# Shaping a minibinder against an EthD domain protein

This site asks a binder to do two kinds of chemistry at once. A target helix and the neighbouring strands offer hydrophobic surface to cover, while lysines, acidic side chains and backbone groups around it need polar partners or access to water. The target is an EthD domain-containing protein from Pseudomonadota, and the binder is a 69-residue helical miniprotein. All structures and outcomes here are computed predictions, and none comes from an assay.

Target sequence (possibly one domain of the protein): MIKALAFIHKKSQITDSEFEEYYETHHAPLAQSLLNFEYYERNYINSNLCPLYPSLGSISIFKYESKKSLAIVGEQMASNAGDTLRKDELNFMNVEENFHVLTNSSEISTKTYSKKIFLIARDKNGLKFLDKFSCIQKISDNLIADDKKMVAIPEYGINADATINDIELIIDEFPQIILAKTIS

Starting binder: EDDDDEKEILELLKKILEKAKKRPINVKWFINFLKAILAFLSSDDDDVSDLVNEVTRLLYELADKSPPR

In silico complex, binder last:
Amino acid sequence: MIKALAFIHKKSQITDSEFEEYYETHHAPLAQSLLNFEYYERNYINSNLCPLYPSLGSISIFKYESKKSLAIVGEQMASNAGDTLRKDELNFMNVEENFHVLTNSSEISTKTYSKKIFLIARDKNGLKFLDKFSCIQKISDNLIADDKKMVAIPEYGINADATINDIELIIDEFPQIILAKTIS
Amino acid sequence: EDDDDEKEILELLKKILEKAKKRPINVKWFINFLKAILAFLSSDDDDVSDLVNEVTRLLYELADKSPPR
């Protein structure tokens, strides 16, 4: 399975709630009807808890069965289906800020989580920063298939029994984390 | 894992780029997505490498012709 992380930015005048509502009720169903991906997950950002990323609305995760499946979706995006999706994006996204990364790493955890933490790691030390917290479980390192420099997006599931205080301690030490609500 | 699949995928990317030229795609995000696919497909095979270079050239041509938003 090939895993893509899409960083989706909100239009400047819409709230987190308006962004999530439109994405879940209009855009995600439309994308699912038009594109052949294996898996589609939206991780919605609470901007109040992620002050370093004020316009980031979601980290959306796509999984593809193979490199061929990924290329087929690329062809759909270059056709009428893609035109339809790009028009709909303009209703709620700041598309100029959006980007994708493809990851080349194994899933460490197979559990499903309703809340997640992501971190943008600039080096190998960033992979380990959050490992000390017992209230979260690493899902994947999400190593980016890139040039000589390793960049990764460590992904953690938040345990169901984690408290608000547990999460606040993580934010206090690492204010650059990205806290999200997961819908798939 | 399949070198034959890589050549087939690269031919598909070439077709995608030809279609995209006929439909000026104005979103940097789509170009970023195609660049990410291309970087993921790199190989040591000379025939695959030549095709990667051709697709890379077509991608930059598309990026240069994208109108501003």

Each mutant is compared with its parent, the best design up to that point.

## The first helix and the target's lysines

The predicted outcome of L12→M with D47→N is a gain in binding. Binder L12 touches target A71, and the longer, flexible methionine reaches I72 as well. Position 47, in the third helix, has no steady target contact either way. The extra packing is a plausible cause, though the mutations are not tested separately. Both carry forward.

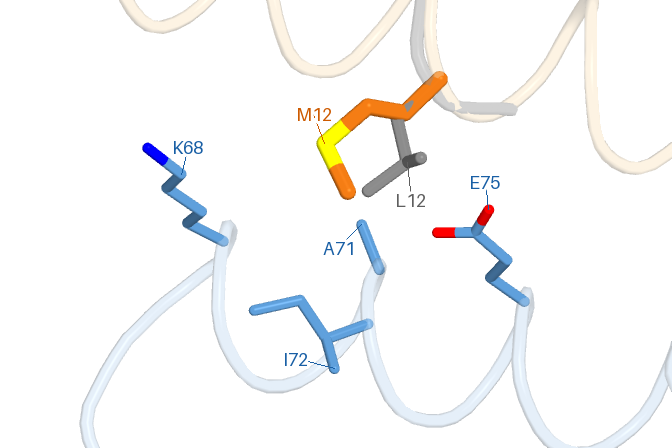
L12→M near target A71 and I72, with the old side chain gray, the new one orange and target residues blue. Each close-up shows one of several predicted models, with close polar atoms joined by dashes; some don't hold up in repeat predictions, and the text doesn't count them.

There is reason to expect that E8→R makes binding weaker. Binder E8 forms a salt bridge with target K68, and reversing its charge probably turns attraction into repulsion. The binder adopts a different pose, where R8 hydrogen-bonds to the backbone of target A160 and A162 and rests against I164. The parent stays.

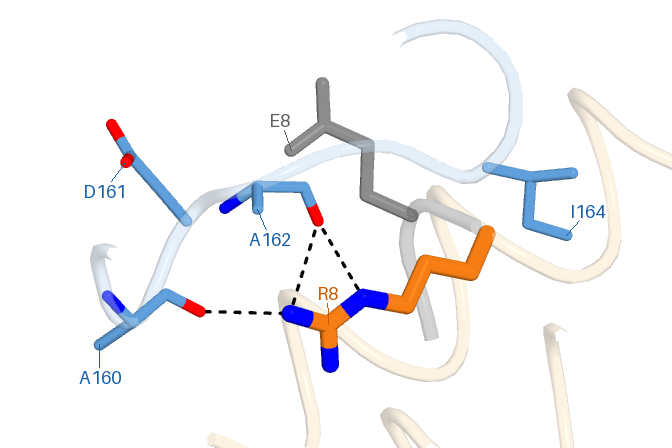
E8→R near target A160, A162 and I164, with the old binder laid onto the new pose.

## The middle of the interface

Against the parent, the mutant with E8→L, F33→M and L41→V loses heavily on predicted affinity. In the parent, E8 pairs with target K68, F33 lies against target L70 and H100, and L41 touches target K67. The mutant has no reliable pose to inspect. Losing the salt bridge may contribute, but the three effects cannot be separated.

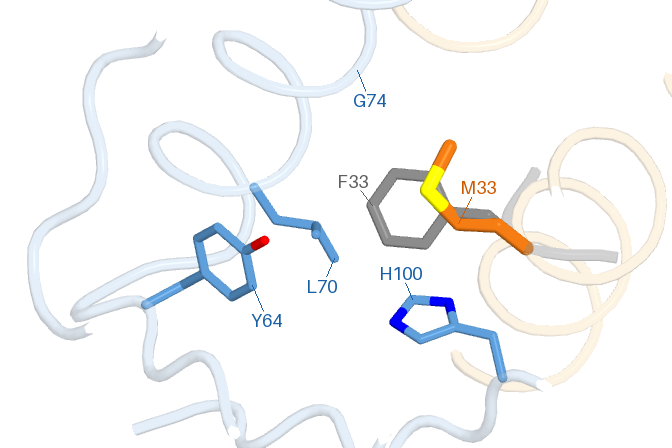
F33→M near target Y64, L70, G74 and H100.

If the parent receives N32→D, F33→L and A39→L, it is expected to bind much less strongly. Binder N32 touches target F99 and hydrogen-bonds to the H100 backbone, while binder A39 sits against target D146. Aspartate cannot donate a hydrogen bond as asparagine can, and the leucines shrink position 33 and enlarge position 39. Any of these could matter, and no dependable pose emerges to distinguish them.

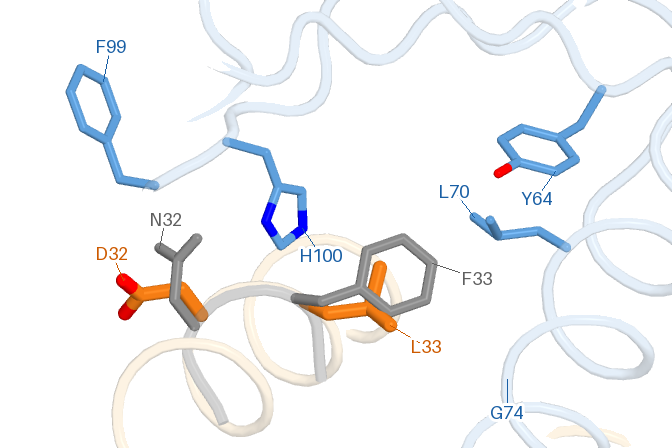
F33→L and N32→D near target L70, F99 and H100.

For the mutant with E8→F, K19→P and A36→L, predicted binding deteriorates sharply, and its placement is uncertain. It removes the side chains that pair with target K68 and E75, and adds bulk where binder A36 meets target L102. Proline also lacks the backbone NH that helices depend on, so the binder's own fold may suffer.

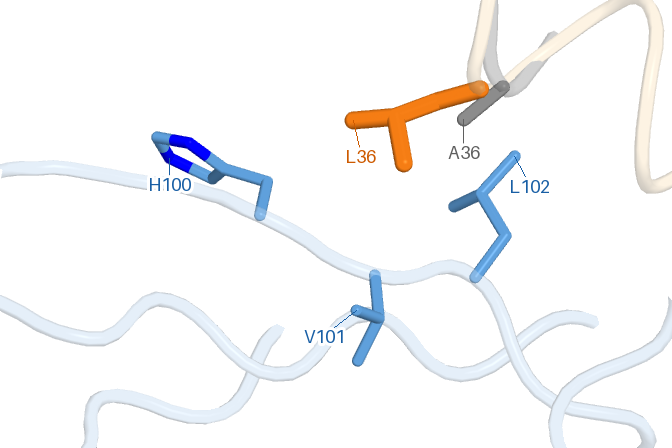
A36→L near target H100, V101 and L102.

## Large side chains along the target helix

The prediction for E8→K with I9→W reads as a large loss in affinity, with no trustworthy pose. Binder I9 lies against target K67 and K68, where tryptophan may be too bulky, and K8 brings another positive charge toward them. Every replacement of E8 has now come in a losing mutant, which suggests its acid is useful.

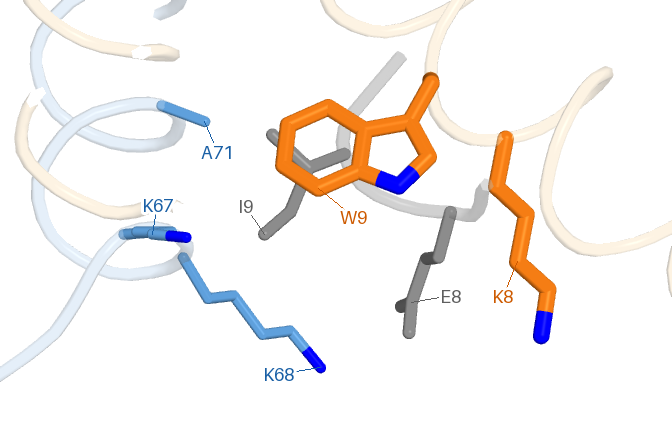
I9→W and E8→K near target K67, K68 and A71, with the mutant laid onto the earlier design's pose.

The computed outcome of F30→W is a large loss of binding. Binder F30 nestles against target M77 and A78, whereas the tryptophan mutant finds no convincing pose. Since this mutation stands alone, it suggests that the spot suits a plain phenyl ring and has little room for more.

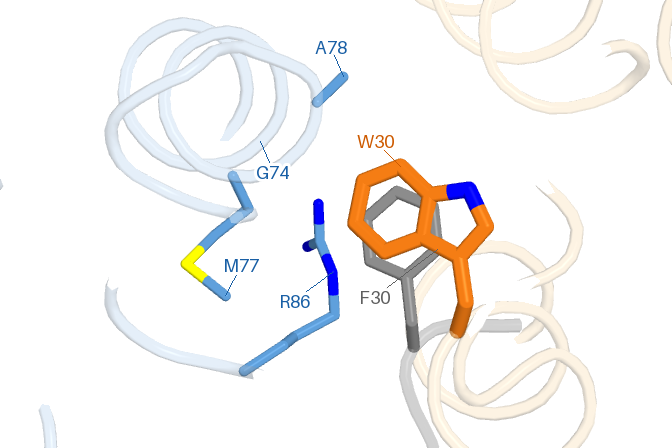
F30→W near target M77, A78 and R86.

## The two ends of the second helix

There is reason to expect that F40→L makes binding stronger. Binder F40 touches target I2, K67, L102 and N104. Leucine keeps the first three and adds a hydrogen bond from its backbone to K67. Elsewhere, binder F33 gains target V73, while binder L41 largely leaves K67. The smaller side chain may let the helix seat better. This mutant becomes the parent.

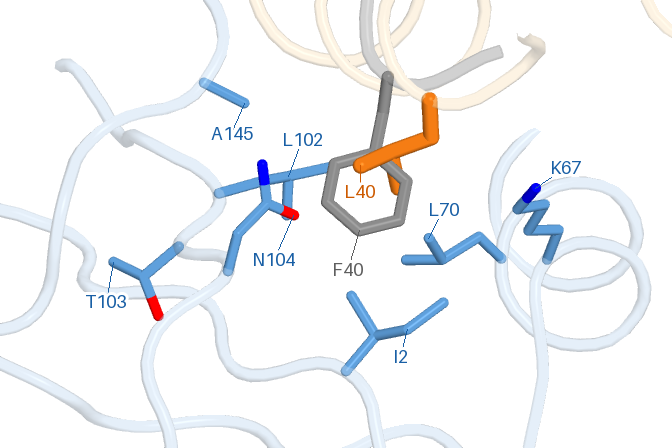
F40→L near target I2, K67, L102 and N104.

Against this parent, W29→F with F33→M loses badly on computed affinity. Binder W29 spans target A6, I8, N98, F99 and H100, but phenylalanine keeps only H100. M33 retains target L70 and makes a backbone hydrogen bond to H100, while giving up V73 and G74. The lost coverage could explain the result, although neither mutation is isolated.

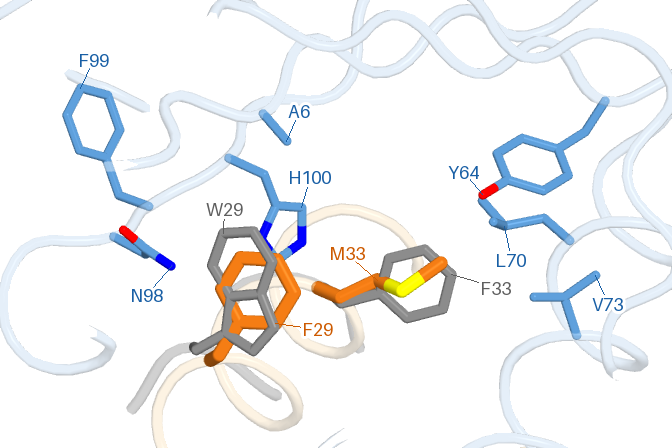
W29→F and F33→M near target A6, L70, V73, N98, F99 and H100.

If the parent receives I25→G, F33→M and L41→F, it is predicted to bind more strongly. Glycine gives up the contact of binder I25 with target R86, and neighbouring P24 gains target D83, perhaps because the loop is freer. M33 touches target L70, H100 and L102, and F41 restores packing on target K67. Binder K28 gains a hydrogen bond to the target E96 backbone, though binder W29 loses target N98 and F99.

All three mutations carry forward, with the credit undivided. Methionine is evidently tolerated at 33 here, which casts suspicion on its companions in the earlier mutants.

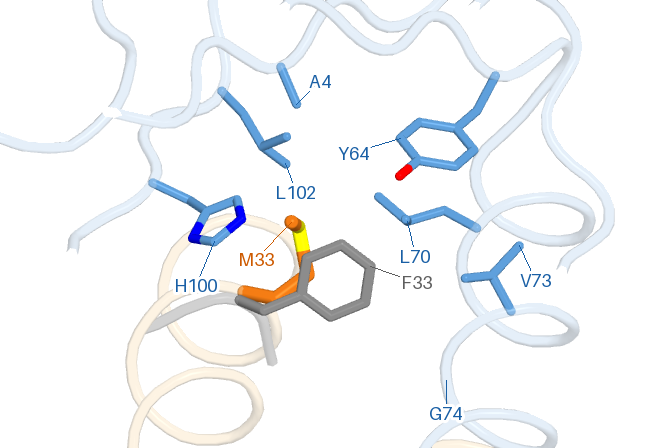
F33→M near target A4, L70, H100 and L102.

## Nonpolar contacts and their flanking charges

For the mutant with F30→Y and F41→G, predicted binding deteriorates severely, leaving no credible pose. Tyrosine adds a hydroxyl to the ring facing target M77 and A78, and glycine removes the ring resting on target K67. The result fits a tight space at position 30, but the loss at 41 could equally be responsible.

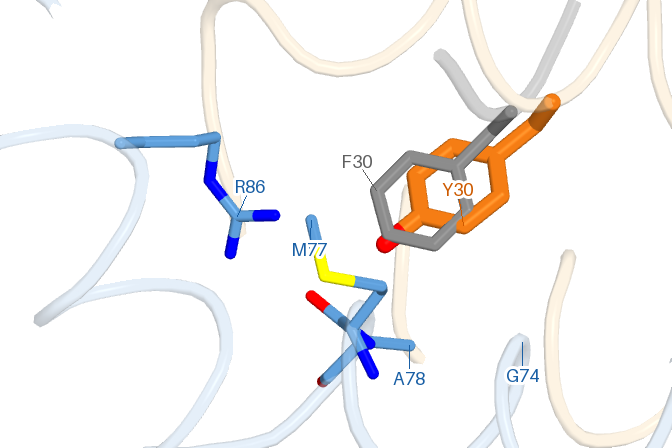
F30→Y near target M77, A78 and R86.

The model's verdict on I16→Q is a steep drop in affinity. Binder I16 covers target A71, G74 and E75, and the mutant cannot be placed with confidence. Alanine and glycine leave a shallow, largely nonpolar patch on a helix, where an amide would probably shed water without finding good partners.

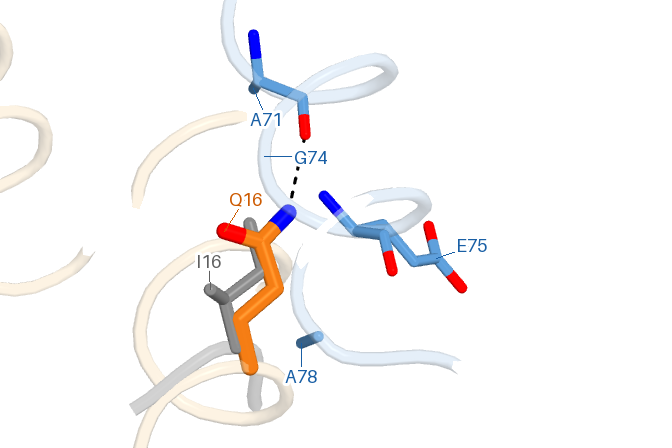
I16→Q near target A71, G74, E75 and A78.

The expected outcome of N32→Y with M33→E is a large loss of binding, again without a reliable pose. Tyrosine removes the amide that bonds to the target H100 backbone. Glutamate puts a charge where methionine lies among target L70, H100 and L102. Burying that charge is likely costly, though either mutation could do the damage.

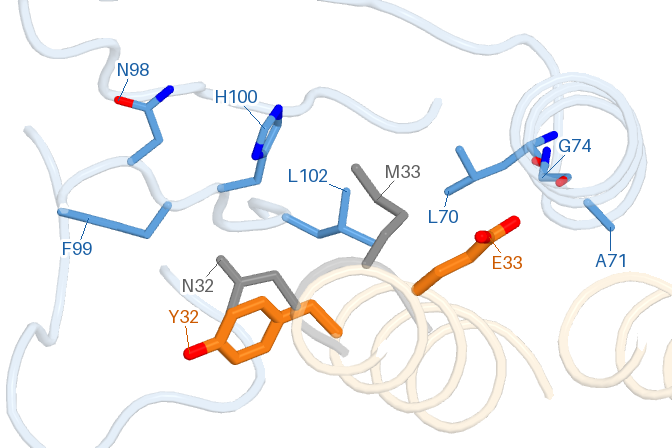
N32→Y and M33→E near target L70, F99, H100 and L102, with the mutant laid onto the earlier design's pose.

There is reason to expect that E6→K with F41→W makes binding far weaker. Binder position 6 loses its salt bridge to target K67, while W41 still touches that lysine. New salt bridges, from binder E1 to target K67 and binder K19 to target E75, evidently do not compensate. Binder M33 also loses target L102. Charge reversal is a reasonable suspect, but the contacts do not fully explain so large a drop.

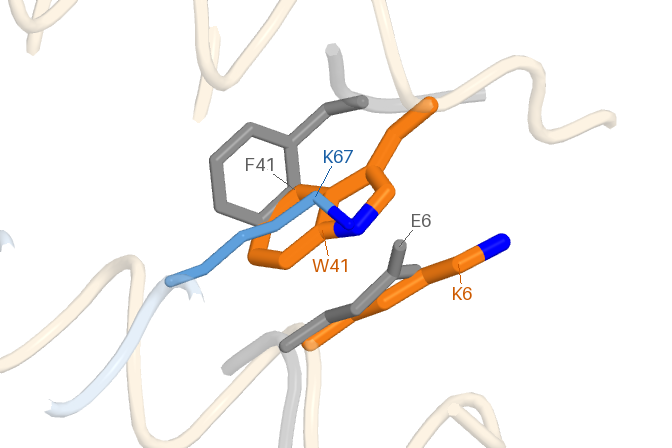
F41→W and E6→K near target K67.

## The target strand around H100

Against the parent, N32→Q with I37→M wins on predicted affinity. Glutamine keeps the hydrogen bond to the target H100 backbone, adds one to the H100 side chain and packs against F99. Methionine keeps isoleucine's contact with target L70 and extends to K67. Each seems to preserve its chemistry while reaching farther, and both carry forward.

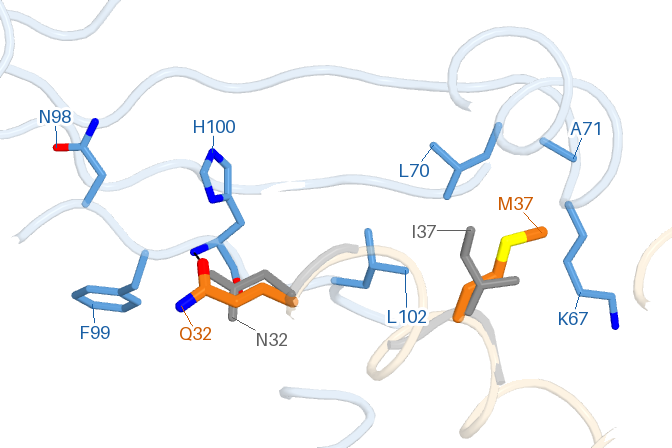
N32→Q and I37→M near target K67, L70, F99 and H100.

If the parent receives A36→N, it is expected to bind less strongly. Asparagine still touches target L102, as alanine does, and adds a hydrogen bond to the H100 backbone. However, binder M33 loses target H100, binder W29 loses target V73, and binder P24 loses its backbone bond to target R86. Despite new packing elsewhere, the larger, polar side chain seems to disturb more than its hydrogen bond repays.

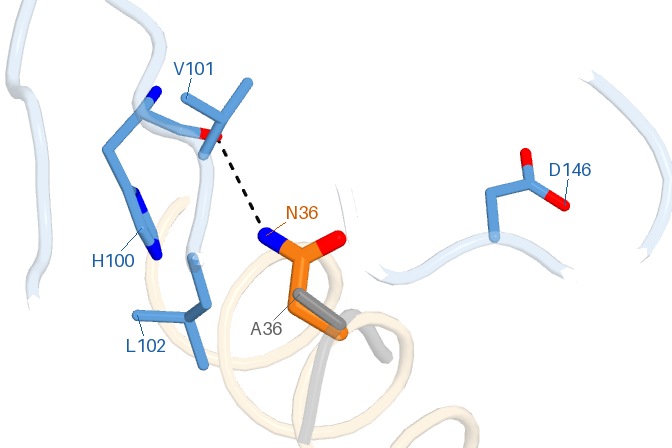
A36→N near target H100, V101, L102 and D146.

## What the target asks of a binder

The best design carries L12→M, I25→G, N32→Q, F33→M, I37→M, F40→L, L41→F and D47→N. It has a confidently modelled interface and is predicted to bind far better than the starting binder.

Final binder: EDDDDEKEILEMLKKILEKAKKRPGNVKWFIQMLKAMLALFSSDDDNVSDLVNEVTRLLYELADKSPPR

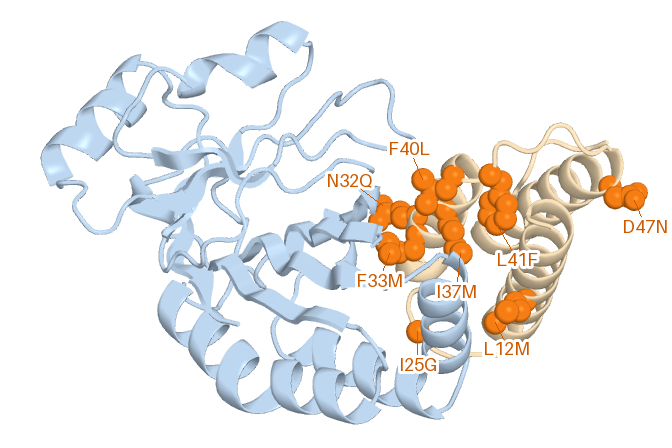
The final complex, with the target pale blue, the binder pale orange and side chains that differ from the start as orange spheres.

The predictions favor a fitted hydrophobic face. Binder I9, M12 and I16 follow the target helix from K67 to E75, while binder W29 and F30 cover target V73, G74, M77 and A78. Binder M33, M37 and L40 occupy the surface around target I2, K67, L70 and L102, with a small alanine at 36 and F41 against target K67. The evidence is most direct for I16, F30, A36 and L40, where single mutations make the comparison.

Around that face, the predictions favor acids at binder positions 6 and 8 opposite target K67 and K68, and an amide at 32 that reaches target H100. Binder R23 pairs with target D83 and binder K28 bonds to target backbone, though neither is tested by mutation. The changes to avoid are positive charges facing the target's lysines, polar groups at 16 or 36, a larger ring at 30 and, less certainly, a smaller ring at 29 or a charge at 33.